User: This antibody Fv covers a helix and the neighbouring strands and loops on its target, a STAS/SEC14 domain-containing protein from Comamonadaceae.

Target: MTASLHFTHGPSFSVVEVTALAFLEDAEPALLEIAQRTRETGTRRLLINLVDVVGTFGPEQHHAIGLMAYRHLSHLEKVASLVPPDKLTRVSEAAARSQGMELRVFTQLMDALDWLVK

Starting antibody: VH: QVQLQESGPGLVKPSETLSLTCTVSGGSISDRYLAWGWIRQPPGKGLEWIGSIDDSGSTYYNPSLKSRVTISVDTSKNQFSLKMNSMTAADTAVYYCARIRRPEFVIGGYIITGIIDYWGQGTLVTVSS VL: QSALTQPPSVSGAPGQRVAISCTGSSANIGGGQAVHWYQQLPRTAPKLLIYGVRFRPSGVPDRFSGSQSGTSASLVITGLQPEDEADYFCQSRISGTNPVVFGTGTKVTVL

Structure prediction before any mutation:
Amino acid sequence: MTASLHFTHGPSFSVVEVTALAFLEDAEPALLEIAQRTRETGTRRLLINLVDVVGTFGPEQHHAIGLMAYRHLSHLEKVASLVPPDKLTRVSEAAARSQGMELRVFTQLMDALDWLVK
Amino acid sequence: QVQLQESGPGLVKPSETLSLTCTVSGGSISDRYLAWGWIRQPPGKGLEWIGSIDDSGSTYYNPSLKSRVTISVDTSKNQFSLKMNSMTAADTAVYYCARIRRPEFVIGGYIITGIIDYWGQGTLVTVSS
Amino acid sequence: QSALTQPPSVSGAPGQRVAISCTGSSANIGGGQAVHWYQQLPRTAPKLLIYGVRFRPSGVPDRFSGSQSGTSASLVITGLQPEDEADYFCQSRISGTNPVVFGTGTKVTVL
């Protein structure tokens, strides 16, 4: 059981597409792969596209994911997560931001893009 | 809120030059992630891209119009302009200015760029003697 | 340069589903260039309706959806409403010149 990741690298930011993320145990391996790929490419800003993610997580799981994001992705200048509107909780965002990480969660792609380039 | 407003003459004589200006409010014209474009629509017809200009001054023109079109920017006035030479009756149209998002990225296997997120209200230009 | 081809008109009764095709070539849609859609209400400027194949800007109802496959894209309106009566234009890009290319336009009529 693993998340499927697809990376695209651009001049202003990189994009990772995440699919099949159904369980919390899949989150850290996915973040480790993202961390490795972003270090290899010298990526500074990242969009994580989660609009097709199947799993639903509770507040404690989202808090844990936020701390994992800080642990593995704090080398990045900005991280935007794009989620379906029905999965917006702000908990993972708050957890990562409490550690000083520039991570924000969006339901509108255009808002994520505007934030990433500024 | 970003707004775009066209200004210029509504009537142009055949063989003369059209000159239109678009004033941008609620945002800066000097943004490397944006381009500024002109689009026209003859009455009852479809949309035709004329051209665009980015913050570096690089211009991109419709090849069928390129020989008679010039687009320029005045950053001090937060404006961009269209000049079109040698106007004919076929150039009668509503002219729109527009804001175009430049960043290119891939989502879901598709290359995403060139989104027109704001349009002016349009100005009718009639070419008549 | 070639316009993207759309049907000139489609129609439906309130509550029905209509679909608008947008057909290009390998130089644009078939090369993976995402399609954007614009709604032009009578006597108004176009406004962005769908971008990047399937994304709705804020304020666009979820009865509007987009898809893309091969050399074609599609805009679907479910639960058709009287206020949806408008002209609809698709837009993509031609590779190598970074220009805007529009579809021929489709008038949606609500019966």

What holds the two together?

Expert: The heavy chain (HC) lays CDR-H3 across the target's strands, at Thr8, Phe13 and Glu17, and its helix, at Leu109, Met110, Leu113 and Asp114. The light chain (LC) meets the same helix around CDR-L2. Every structure and outcome here is a computed best guess, and none is measured. Antibody residues carry HC or LC, all others are the target's, and numbering is sequential along each chain.

User: Each round is compared with the parent sequence, the best design so far. My claim: HC Ile107 to Gln makes a better predicted binder. Agree or disagree?

Expert: Disagree; it is predicted to bind far worse. The isoleucine, in CDR-H3, rests against Leu109, while the glutamine variant has no reliable pose. A polar amide probably suits that greasy neighbour poorly.

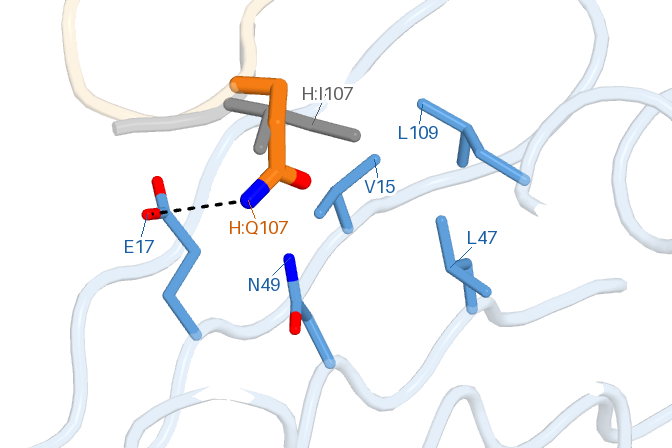
HC Ile107 to Gln, with the old side chain gray, the new one orange, and target residues including Glu17, Asn49 and Leu109 blue. Here and below, any dashes link polar atoms that lie close in one sampled model; the discussion ignores those that don't recur across predictions.

User: What is your verdict on HC Arg101 to Leu: a help, a hindrance, or neither?

Expert: A hindrance, by prediction. This CDR-H3 arginine lies against Met110 and forms a salt bridge with Asp114. Leucine keeps the Met110 contact but has no charge, so the lost bridge is the likely cost.

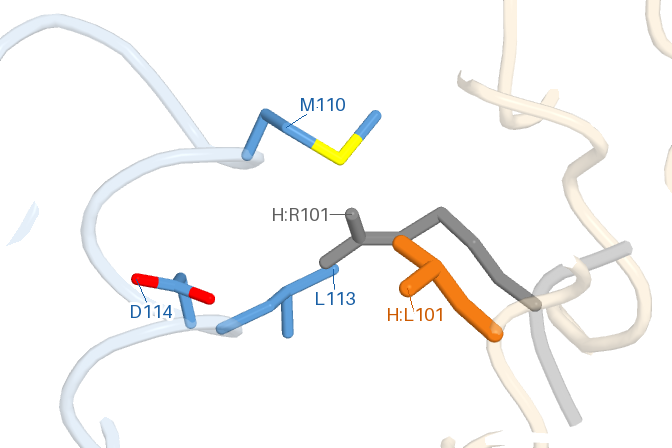
HC Arg101 to Leu, beside target Met110, Leu113 and Asp114.

User: Briefly: LC Phe55 to Ile and binding?

Expert: It greatly impairs predicted binding. Both side chains reach Leu109 from CDR-L2, so the contacts don't explain the drop. A flat aromatic ring may fit here better than a branched chain.

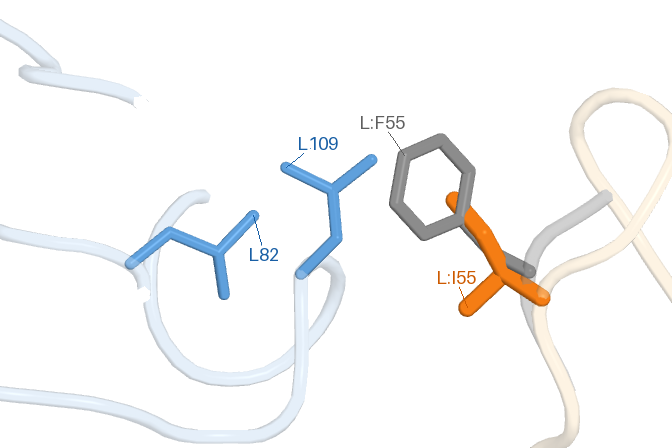
LC Phe55 to Ile, beside target Leu82 and Leu109.

User: Claim: combining HC Arg101 to Pro, HC Gly108 to Asn and HC Ile115 to Val improves on the parent sequence. Agree?

Expert: Disagree; modelled binding is far worse. In the parent, HC Arg101 pairs with Asp114, HC Gly108 makes a backbone hydrogen bond to Glu17, and HC Ile115 grazes Met110. The variant cannot be placed with confidence. Losing the charge or restricting the loop's backbone could each be responsible.

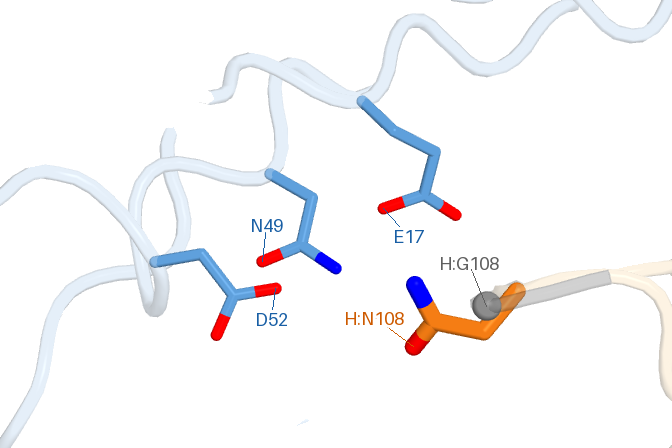
HC Gly108 to Asn, beside target Glu17, Asn49 and Asp52.

User: Is HC Pro103 to Phe a help, a hindrance, or neither?

Expert: A predicted help, and it enters the parent sequence. The proline, in CDR-H3, has no lasting contact with the target, whereas phenylalanine settles against Ser12 and Phe13. The larger ring plausibly buries surface that proline cannot reach.

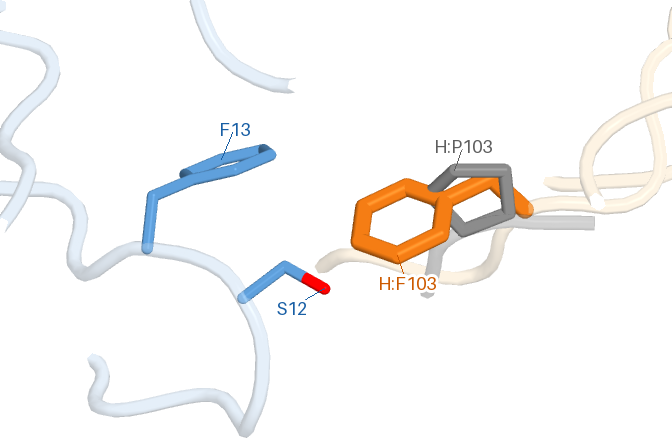
HC Pro103 to Phe, beside target Ser12 and Phe13.

User: In short, what do HC Phe105 to Tyr, HC Asp117 to Trp and LC Tyr51 to Val do together?

Expert: They severely impair computed binding, leaving no dependable pose. In the parent, HC Phe105 sits among Phe13, Leu109 and Leu113, and HC Asp117 brushes Met110. The framework residue LC Tyr51 covers Leu109 and Met110 and hydrogen-bonds to their backbone. Valine's side chain cannot make those bonds, and a hydroxyl on HC Phe105 may be awkward to bury, but neither effect is isolated.

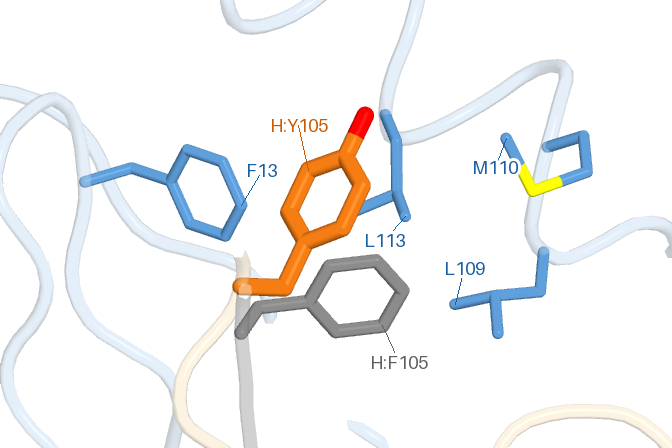
HC Phe105 to Tyr, beside target Phe13, Leu109, Met110 and Leu113.

User: Claim: HC Arg101 to Lys with HC Ile107 to Leu beats the parent sequence. Agree or disagree?

Expert: Disagree; the pair is expected to bind far worse. The original residues engage Met110, Asp114 and Leu109, and the variant finds no convincing placement. Both mutations look conservative, though lysine keeps arginine's charge without its reach or its flat hydrogen-bonding group.

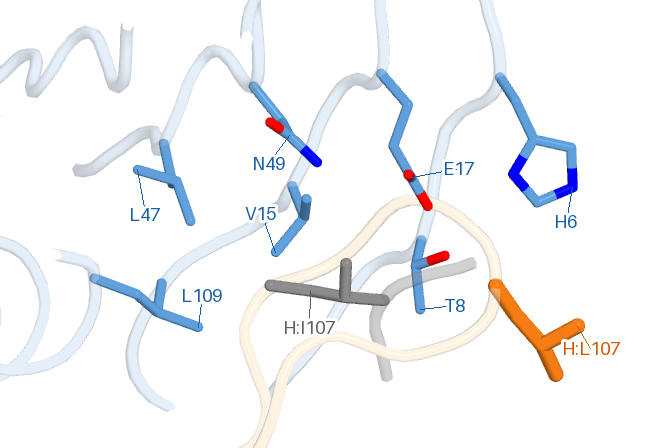
HC Ile107 to Leu, overlaid on the parent's pose near target Val15, Glu17, Asn49 and Leu109.

User: Could you give a verdict on HC Val106 to Arg, HC Ile107 to Leu and LC Pro57 to Ser: help or hindrance?

Expert: Neither, really, as modelled, so the parent stays. HC Arg106 leans on Thr8 as valine does, and HC Leu107 keeps Leu109 while adding Glu17 and Asn49. LC position 57 only skims Gln108 either way, but LC Ser58 loses its backbone hydrogen bond there. Since leucine is tolerated here, HC Lys101 becomes the likelier problem in the previous round.

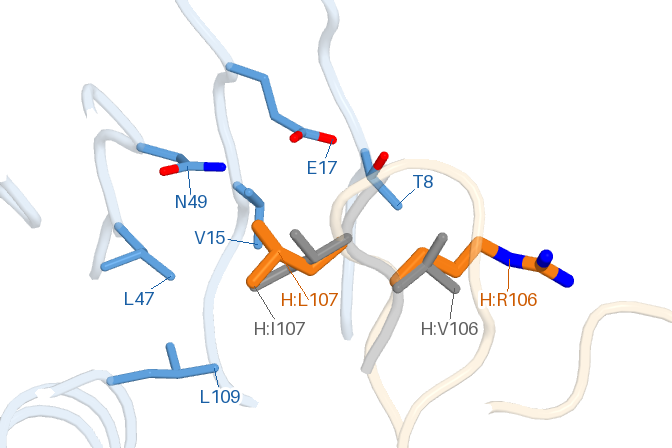
HC Ile107 to Leu and HC Val106 to Arg, beside target Thr8, Glu17, Asn49 and Leu109.

User: Briefly: HC Glu104 to Asp, LC Phe55 to Tyr and LC Pro99 to Arg?

Expert: They improve predicted binding, and all are carried forward. LC Tyr55 keeps a ring on Leu109 and adds a hydrogen bond to Asn49. The other mutated positions, in CDR-H3 and CDR-L3, make no stable contact before or after. Meanwhile HC Phe103 leaves Phe13 and HC Phe105 leaves Leu109. The new hydroxyl is a plausible source of the gain, but it is not tested alone.

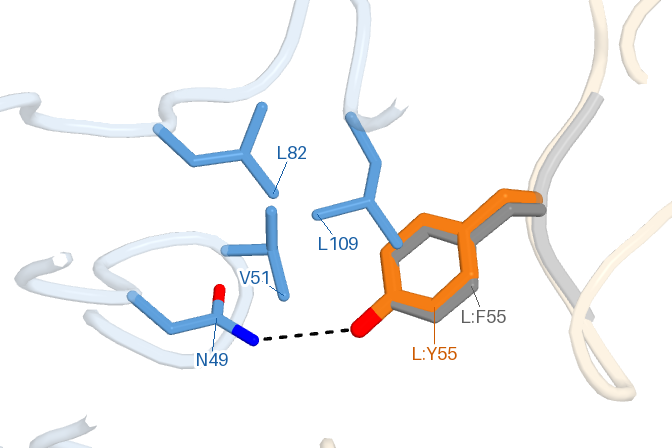
LC Phe55 to Tyr, beside target Asn49, Val51, Leu82 and Leu109.

User: Claim: HC Ile107 to Thr with LC Tyr51 to Ile outdoes the parent sequence. Do you agree?

Expert: No; it is computed to bind worse. HC Thr107 trades packing against Leu109 and Leu113 for hydrogen bonds to Glu17 and Asn49. LC Ile51 still touches Met110 but gives up Leu109 and the bonds to the target's backbone. Elsewhere, HC Phe103 gains Met110 and HC Phe105 regains Leu109, while HC Asp117 leaves Met110 and LC Arg56 loses a backbone hydrogen bond to Gln108. The gains apparently fail to cover the losses.

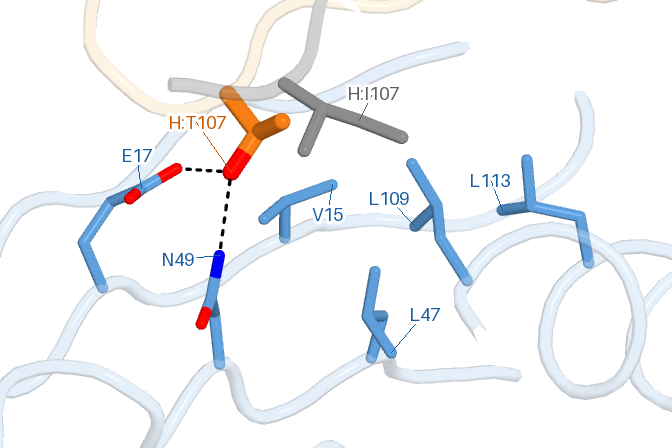
HC Ile107 to Thr, beside target Glu17, Asn49, Leu109 and Leu113.

User: Help, hindrance or neither: HC Arg102 to Lys with HC Ile107 to Met?

Expert: A help, the prediction says, and both join the parent sequence. HC Met107 gives up Leu113 but keeps Leu109 and extends to Val15, Glu17 and Asn49. Its long, flexible, nonpolar chain may follow the strands better than isoleucine does. HC position 102 has no persistent contact with either side chain, though an indirect contribution remains possible.

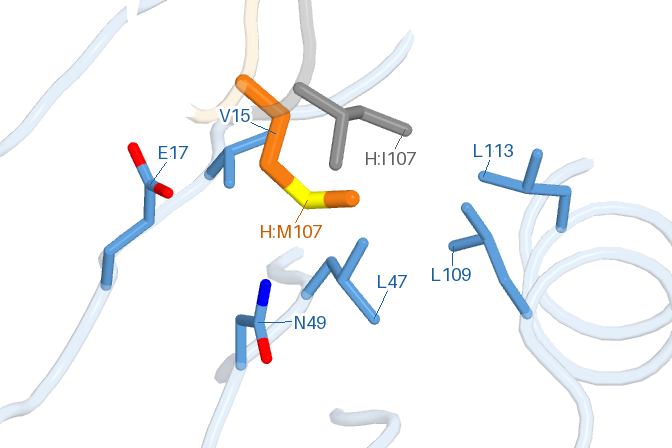
HC Ile107 to Met, beside target Val15, Glu17, Asn49 and Leu109.

User: Briefly: HC Val106 to Arg and binding?

Expert: No real effect is predicted, so valine stays. Both residues lie against Thr8, although the arginine variant lacks the parent's backbone hydrogen bond to it. This position seems to have room for a long, charged side chain without profiting from it.

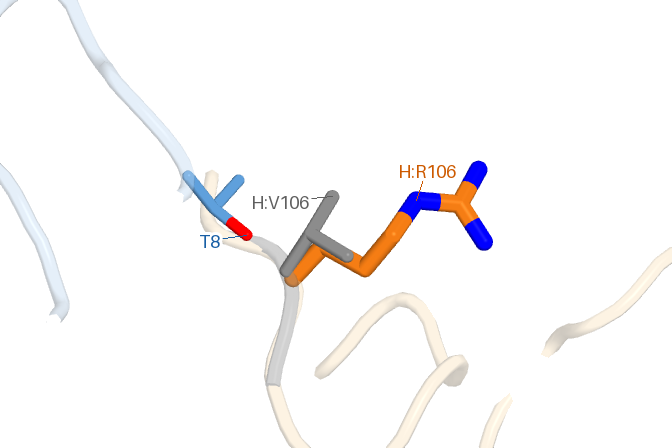
HC Val106 to Arg, beside target Thr8.

User: Claim: HC Met107 to Leu with LC Pro57 to Ser makes a better predicted binder. Agree or disagree?

Expert: Disagree; it is modelled as about equal, and the parent stands. Leucine loses Val15 but retains Glu17, Asn49 and Leu109, so it seems to fill much the same space. LC Ser57, like the proline, hardly reaches Gln108.

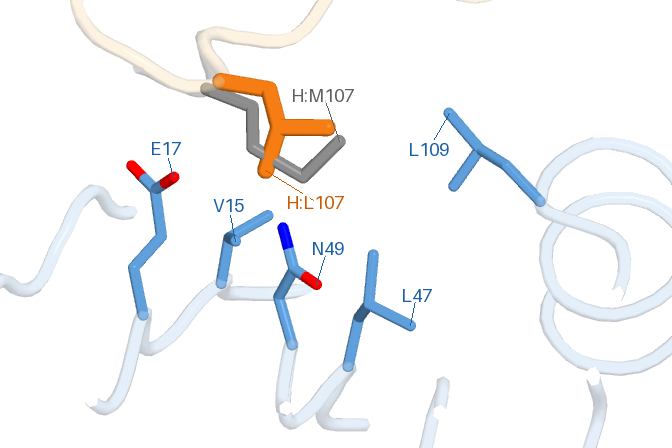
HC Met107 to Leu, beside target Val15, Glu17, Asn49 and Leu109.

User: Your verdict on LC Tyr51 to Lys: help, hindrance or neither?

Expert: A large predicted hindrance. The tyrosine spreads over Leu109 and Met110 and hydrogen-bonds to the Met110 backbone, while lysine yields no trustworthy pose. Removing the ring and bringing a charge to these nonpolar side chains probably undoes an anchor.

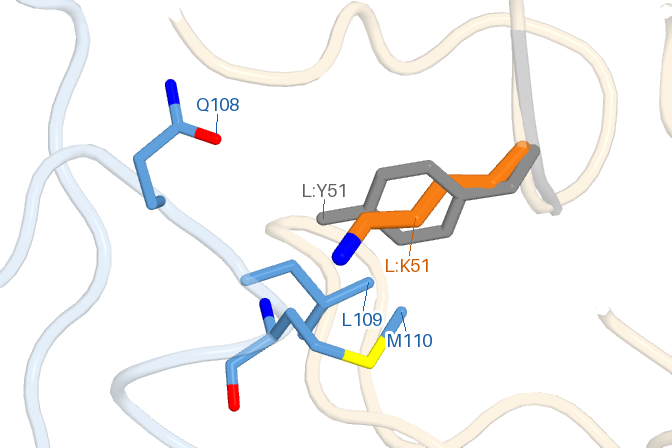
LC Tyr51 to Lys, overlaid on the parent's pose near target Gln108, Leu109 and Met110.

User: In brief, how do HC Tyr33 to Met, HC Phe105 to Arg and LC Tyr55 to Arg affect binding?

Expert: They are expected to impair it sharply. In the parent, HC Tyr33 in CDR-H1 hydrogen-bonds to Ser12 and touches Val117, HC Phe105 meets Phe13 and Leu113, and LC Tyr55 bonds to Asn49 while covering Val51 and Leu109. The variant's placement is uncertain. Stripping rings from largely nonpolar sites and adding charges is a likely cause, though the blame cannot be divided.

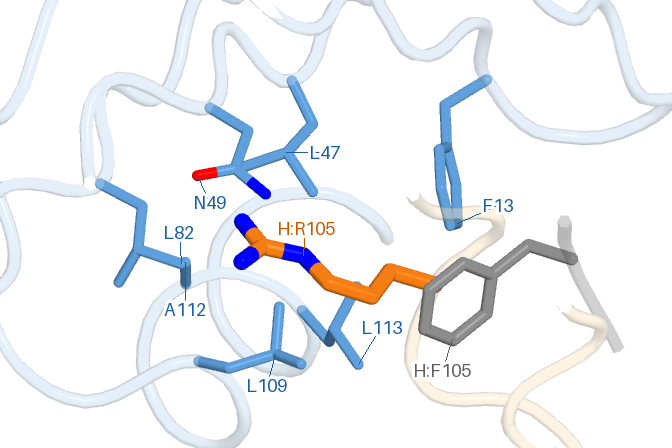
HC Phe105 to Arg, overlaid on the parent's pose near target Phe13, Leu109 and Leu113.

User: Claim: HC Phe103 to Tyr with HC Met107 to Ala betters the parent sequence. Agree or disagree?

Expert: Disagree; predicted binding is far worse. HC Phe103 now rests on Leu113 and Val117, and tyrosine keeps both while adding a hydrogen bond to Asp114. HC Ala107, however, loses Val15 and Leu109 and scarcely reaches Glu17 and Asn49. The space left by methionine is the likelier cause, although the tyrosine is not tested separately.

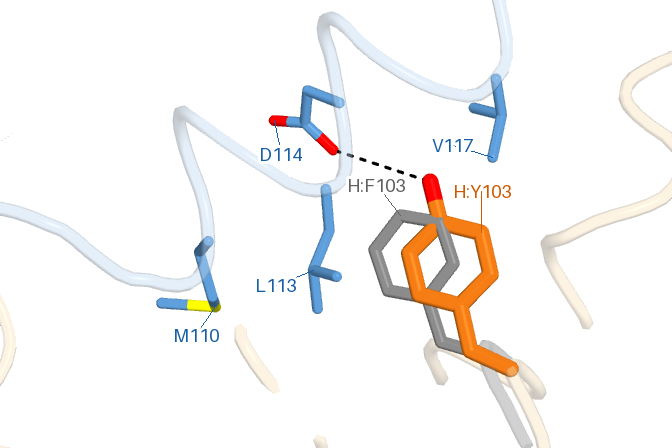
HC Phe103 to Tyr, beside target Met110, Leu113, Asp114 and Val117.

User: Which design comes out best overall?

Expert: The one carrying HC Arg102 to Lys, HC Pro103 to Phe, HC Glu104 to Asp, HC Ile107 to Met, LC Phe55 to Tyr and LC Pro99 to Arg. It is predicted to bind far better than the start, with a confidently modelled interface.

Its sequence: VH: QVQLQESGPGLVKPSETLSLTCTVSGGSISDRYLAWGWIRQPPGKGLEWIGSIDDSGSTYYNPSLKSRVTISVDTSKNQFSLKMNSMTAADTAVYYCARIRKFDFVMGGYIITGIIDYWGQGTLVTVSS VL: QSALTQPPSVSGAPGQRVAISCTGSSANIGGGQAVHWYQQLPRTAPKLLIYGVRYRPSGVPDRFSGSQSGTSASLVITGLQPEDEADYFCQSRISGTNRVVFGTGTKVTVL

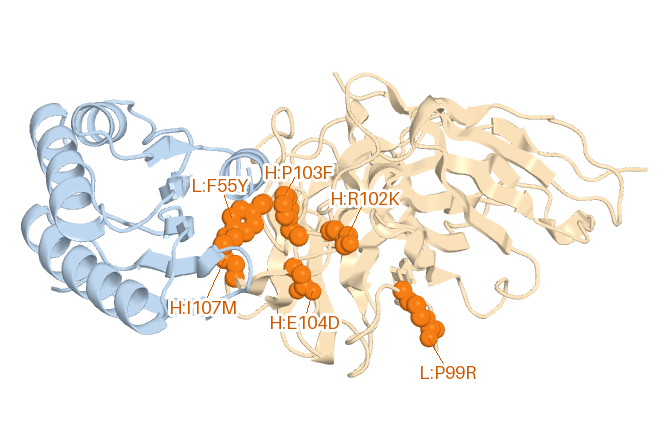
The whole final complex, with the target pale blue, the antibody pale orange, and side chains that differ from the start as orange spheres.

User: So what does this target want from a binder?

Expert: The predictions favor aromatic and nonpolar cover over Phe13, Leu109, Met110, Leu113 and Val117, with polar partners around the edge. Single mutations support tyrosine at LC 51, an aromatic ring at LC 55, phenylalanine at HC 103, and arginine at HC 101 to pair with Asp114. Combined mutations suggest tyrosine as the ring at LC 55, reaching Asn49, and a sizeable nonpolar side chain such as methionine or leucine at HC 107.

The best model also keeps the rings of HC Tyr33 and HC Phe105, the backbone bond from HC Gly108 to Glu17, and a salt bridge from LC Arg54 to Asp52, though none is probed alone. HC 106 and LC 57 appear tolerant. The predictions argue against small or polar residues at HC 107, replacing HC Arg101, and exchanging interface rings for branched or charged side chains. They also suggest that a new hydrogen bond is a poor trade when nonpolar packing is lost along with it.